# Reshaping a nanobody against a Flavobacteriaceae peptidylprolyl isomerase

Target, a peptidylprolyl isomerase from Flavobacteriaceae: MKKLFTIIVLFIGVTTYSQDPLLQNSNAKVEMEAKELTNQYTAKLSLTGEQQLLFEQKVAEFLISRNKIEAKYSGKEKLNKLYKLQKEETAEMNDILTRPQLEVYKRVKLKFQPLDEVKTE

Starting nanobody (VHH): QVQLQESGGGLVQAGGSLRLSCAASGSIDRILFMGWYRQAPGKQRELVAAITGSGDTKYANSVKGRFTISRDNAANTVYLQMNSLKPEDTAVYYCNVLVLSPYHSRPDYWGQGTQVTVSS

Predicted structure:
């Protein structure tokens, strides 16, 4: 089986090159991912235009934080930190979503933003 | 496991056109985005174009107006139409797909790469 992680190995080997292209491209990926997640949530939560803007910004913030955790930690420690981050994101959505929207958000969140083996609250 | 099949690369004269394609298959729950990155000799990999599951697009400034990304929703296939090619577009082009999967939070898959060479 061909290893799909060839690109990851290359990045380890070129960290001293000129610039880190993953860092430069990470913002573009985060923007696209946040936009797509917000589109999916909009359909389930019936988000208004203002809610969509705030929601997308919040998702982008938490995706950046997730990327930092994934870059720095591994194994159980990574999973525990990601689980804590997910709870924090849910709590902060209270400032953007109505109570009925928040209840739907909590229900569908694991489908749209899953974590491996993390137990849900 | 998701598999990516890339095609469409090759040698072309400056001003010419190529069309890259990348088909995703396997256990795909939902595609968050599909896109193309490139890496020229001695340079770092950079985003060329991406399209979300909902159809929103993003392009590198260096290719706007010349490259068009599109997709076939039924086939989970993304296309990159590259027009008005320049020697500086010479690179290995990699398909990139971000999906939701029941086994991973947000797996990020890369193709093996296809060479595009633009001669003067």

The site follows a helical stretch of the target from P21 to Q40, where hydrophobic M32 sits among charged K29, E31, E33, K35 and E36, and extends to the C-terminal segment from L110 onward. Numbering is sequential along each chain, not by an antibody scheme. All structures and binding effects here are computed, and would need experiments to confirm them.

## R30K/T52A/Y109W

With R30K/T52A/Y109W, affinity is predicted to decrease. In the starting binder, R30 in CDR1 hydrogen-bonds to target Q40, T52 in CDR2 rests against target M32 and E36, and Y109 in CDR3 has no stable partner. Shorter side chains at 30 and 52 might weaken those contacts, but the mutant cannot be placed reliably. The starting design remains the current lead.

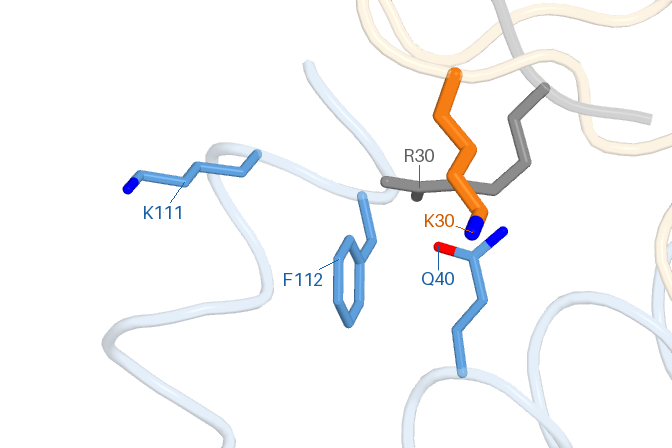
R30K near target Q40, K111 and F112, with the old side chain gray, the new one orange and target residues blue. Each close-up shows one of several predicted models, with close polar atoms joined by dashes; a bond that most other predictions lack is treated as absent in the text.

## D29F/P107G

With D29F/P107G in place, predicted binding rises sharply, and this mutant becomes the current lead. Neither position 29 in CDR1 nor 107 in CDR3 holds a steady contact before or after. The binder shifts, bringing its F33 against target E33 while its R106 stops packing there.

The contacts do not explain so large a gain. Replacing rigid proline with glycine may let CDR3 settle differently, but neither change is tested alone.

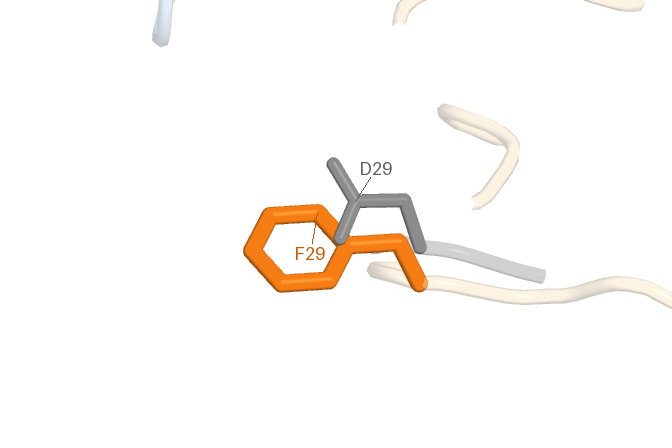
D29F, with no target residue close enough to be drawn.

## D56Y

For this binder, D56Y is predicted to help binding, and it is carried forward. The CDR2 aspartate lies against target K35 and hydrogen-bonds to target N39. Tyrosine keeps the K35 contact, covers target M32 and hydrogen-bonds to target E31. Binder S54 also loses its bond to N39, while binder R30 regains one to target Q40. In this background, the gain may come from a ring and hydroxyl suiting a mixed nonpolar and acidic patch.

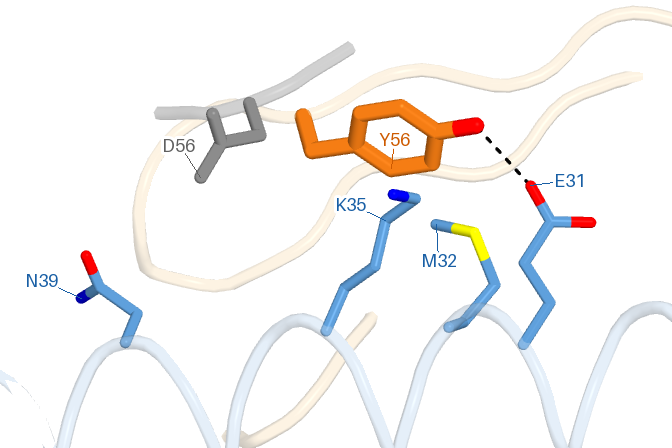
D56Y beside target E31, M32, K35 and N39.

## R30H/A50L/G53S

After R30H/A50L/G53S, affinity is expected to increase, and all three changes join the current lead. Like arginine, binder H30 touches target Q40, but it also hydrogen-bonds to target E36. In CDR2, L50 offers target M32 a larger nonpolar side chain, while S53 gives up glycine's backbone bond to E36. Binder F29 now reaches target F112, and binder L32 reaches target L37. The histidine bond and fuller packing are both plausible contributors.

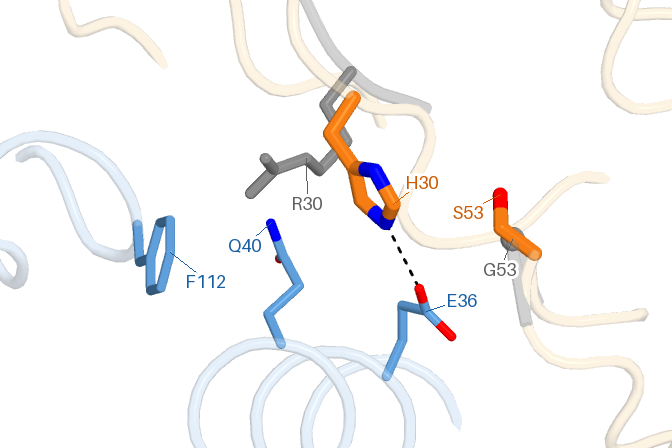
R30H and G53S with target E36, Q40 and F112.

## H30R/F33Y/Y56D

With H30R/F33Y/Y56D in place, modelled binding falls, so the current lead stands. Binder R30 loses the bond to target E36 and sits near the like charge of target K111. Binder D56 trades target E31 and M32 for N39. In CDR1, Y33 touches target K29, M32 and E33 just as phenylalanine does. The reversions look responsible, although a cost from the added hydroxyl cannot be excluded.

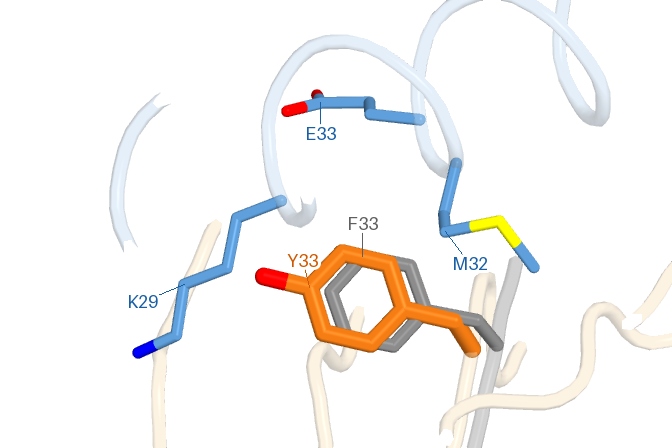
F33Y beside target K29, M32 and E33.

## Y109W

For this binder, Y109W is predicted to be neutral, and it is not kept. In the current lead, Y109 lies against target V118 and T120, and tryptophan does the same. This part of the target's strand apparently accepts either aromatic without rewarding the larger ring.

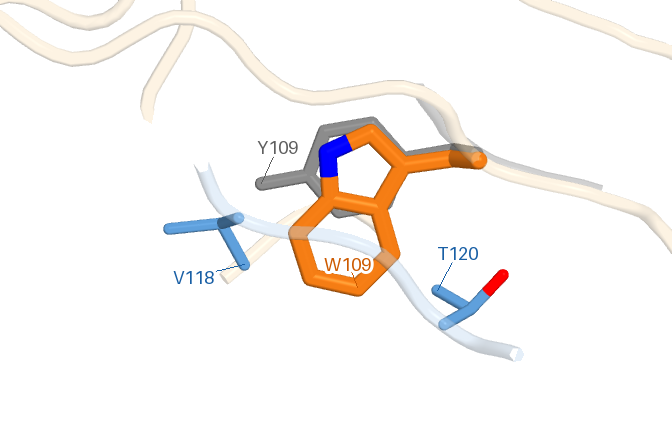
Y109W beside target V118 and T120.

## L100K/D108Y

With L100K/D108Y, affinity is expected to drop steeply, and the mutant is set aside. In CDR3, L100 nestles against target F112 and P114, while D108 forms a salt bridge with target K29 and pairs its backbone with target V118 and T120. No dependable pose emerges, but putting a charge on a nonpolar patch and removing a salt bridge could each be costly.

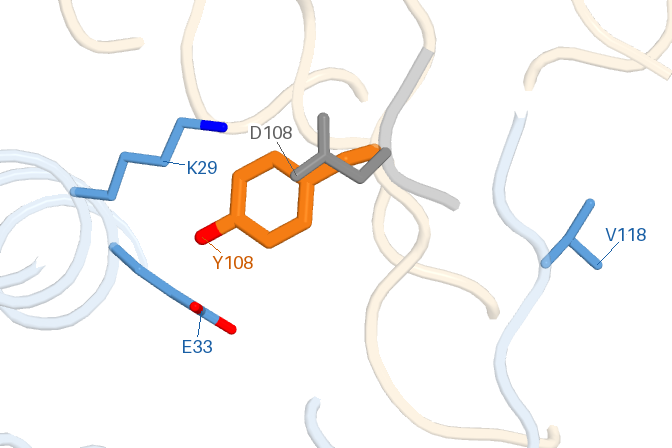
D108Y laid onto the earlier design's pose, with target K29, E33 and V118.

## F29P/T52S/Y56F

With F29P/T52S/Y56F in place, computed binding falls heavily, leaving the current lead unchanged. Binder F29 ordinarily touches target K111 and F112, and proline may distort its loop. Binder S52 offers target M32 and E36 one methyl group less, and binder F56 lacks the hydroxyl that bonds to target E31. The mutant's placement is too uncertain to choose among these explanations.

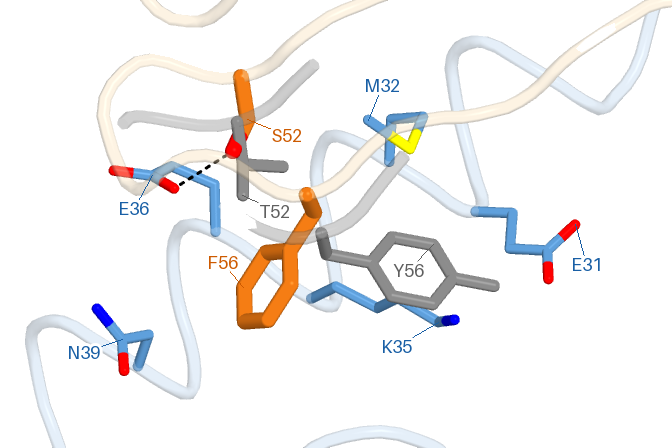
Y56F and T52S with target E31, M32, K35, E36 and N39.

## I31K/R106K

For this binder, I31K/R106K is predicted to hinder binding severely, and it is dropped. I31 in CDR1 only grazes target E36. R106 in CDR3, however, forms salt bridges with target E33 and E117 and backbone hydrogen bonds with target D116 and V118, linking helix and strand. Lysine keeps the charge but may lack the reach of arginine's broad guanidinium group. There is no trustworthy pose to check this against, and I31K may also contribute.

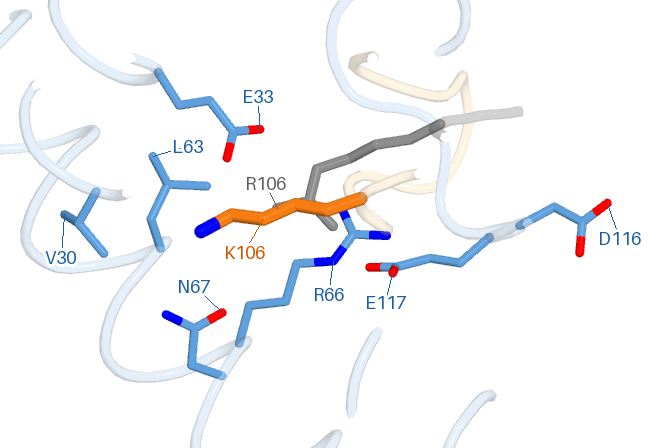
R106K laid onto the earlier design's pose, with target residues including E33, R66, D116 and E117.

## R106H

After R106H alone, affinity is expected to decrease greatly, so arginine stays. The shorter, mostly neutral histidine loses the salt bridges and backbone pairing, and merely brushes target R66 and E70. The binder moves, and its H30 switches its hydrogen bond from target E36 to Q40. This isolates position 106, and suggests that arginine's acidic partners outweigh its closeness to positive target R66.

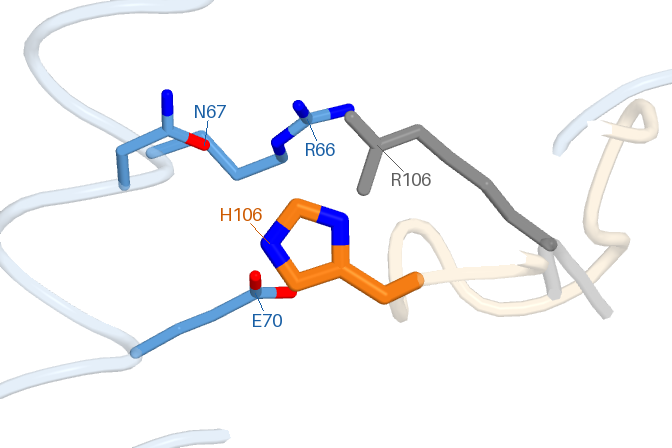
R106H with the old binder laid onto the new pose, near target R66, N67 and E70.

## F29S/Y56D

With F29S/Y56D in place, predicted binding stays about level, and the current lead is retained. Binder S29 lets go of target K111 and F112, binder D56 keeps only target K35, and binder L50 picks up target K29. The contacts do not explain why these losses cost so little. The earlier advantage of tyrosine at 56 may depend on background, or the two changes may offset each other.

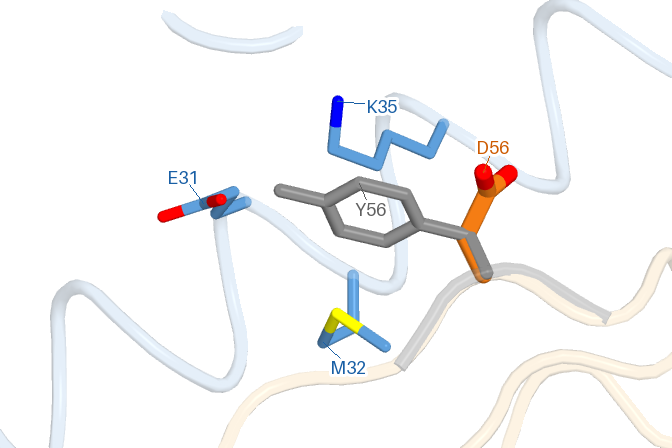
Y56D beside target E31, M32 and K35.

## L98R/D108S/Y109F

For this binder, L98R/D108S/Y109F is computed to hinder binding badly, and none of it is kept. In CDR3, L98 sits against target E33, where arginine might supply a complementary charge but could crowd the interface. Binder S108 cannot form the salt bridge to target K29, whereas binder F109 retains a ring for target V118 and T120. Without a reliable pose the cause is uncertain, though loss of D108 again accompanies a large decline.

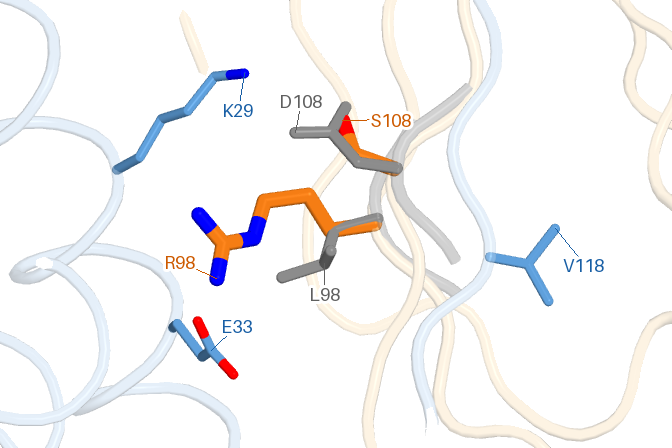
L98R and D108S laid onto the earlier design's pose, with target K29, E33 and V118.

## I31N/S105M/R106W

With I31N/S105M/R106W, affinity is predicted to decrease sharply, and the current lead holds. Binder I31 is marginal to the interface, and binder S105 leans on target D116. Tryptophan at binder 106 cannot replace the salt bridges to target E33 and E117. Given R106H, that loss is the likeliest cause, but this mutant has no well-defined pose and the other changes may matter.

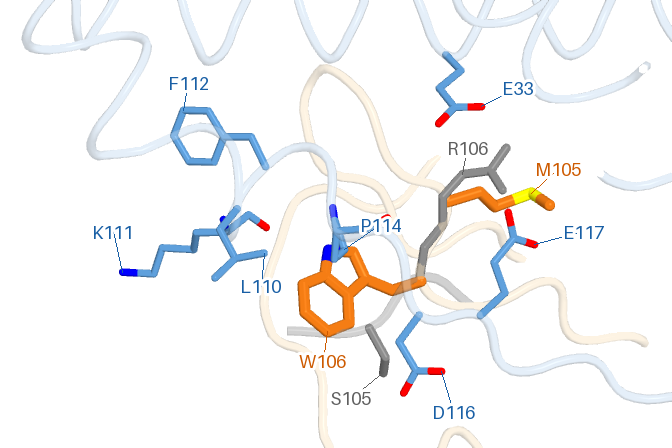
R106W and S105M laid onto the earlier design's pose, with target residues including E33, P114, D116 and E117.

## S53W

With S53W in place, modelled binding stays roughly level, and serine is retained. Tryptophan turns a glancing contact with target E36 into packing, and binder S54 gains a hydrogen bond to target N39. Meanwhile, binder H30 and Y56 lose packing against target E36 and E31, respectively. The gains and losses may simply cancel.

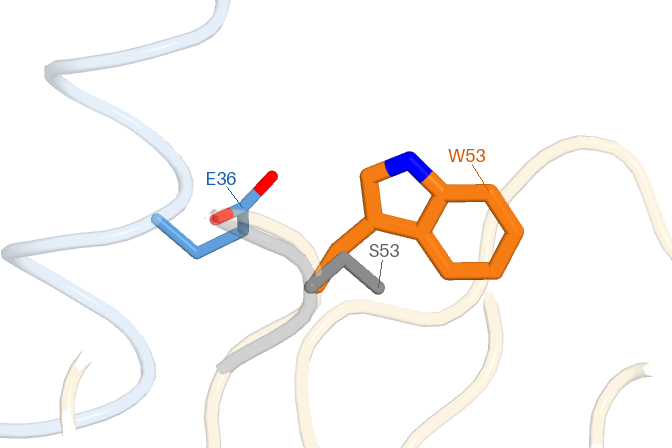
S53W beside target E36.

## S53G

For this binder, S53G is predicted to be neutral, and it is not adopted. Glycine restores the backbone hydrogen bond to target E36 without evident benefit. Binder position 53 therefore looks permissive, and the earlier gain from R30H/A50L/G53S probably comes from R30H, A50L or both.

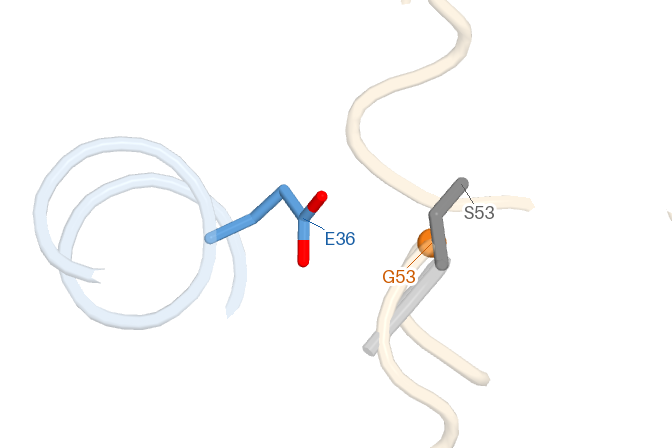
S53G beside target E36.

## What this target wants from a binder

The best design overall carries D29F/R30H/A50L/G53S/D56Y/P107G. It has a confidently modelled interface and is predicted to bind far better than the starting nanobody.

Final sequence: QVQLQESGGGLVQAGGSLRLSCAASGSIFHILFMGWYRQAPGKQRELVALITSSGYTKYANSVKGRFTISRDNAANTVYLQMNSLKPEDTAVYYCNVLVLSPYHSRGDYWGQGTQVTVSS

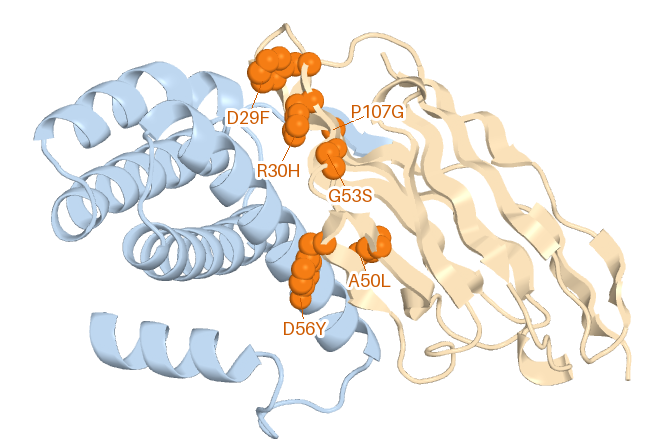
The whole final complex, target pale blue and binder pale orange, with side chains that differ from the start as orange spheres.

The predictions favor a CDR3 that pairs its backbone with the target's D116 to T120 segment while matching nearby charges. The clearest requirement is arginine at binder 106, bridging target E33 and E117. Aspartate at binder 108, facing target K29, and leucines at binder 98 and 100 also look worth keeping, although that evidence comes from combined changes. The largest gain accompanies D29F/P107G and may be conformational.

Along the helix, the predictions favor covering target M32 with binder F33, L50, T52 and Y56, and offering hydrogen bonds to target E36 from binder H30 and S54. The benefit of Y56 may depend on context. Binder position 53 accepts glycine, serine or tryptophan, and 109 accepts tyrosine or tryptophan.

Above all, the predictions argue against replacing binder R106. More tentatively, they disfavor removing the binder's acid at 108, adding positive charge at 98 or 100, and combining proline at 29 with trimmed side chains at 52 and 56.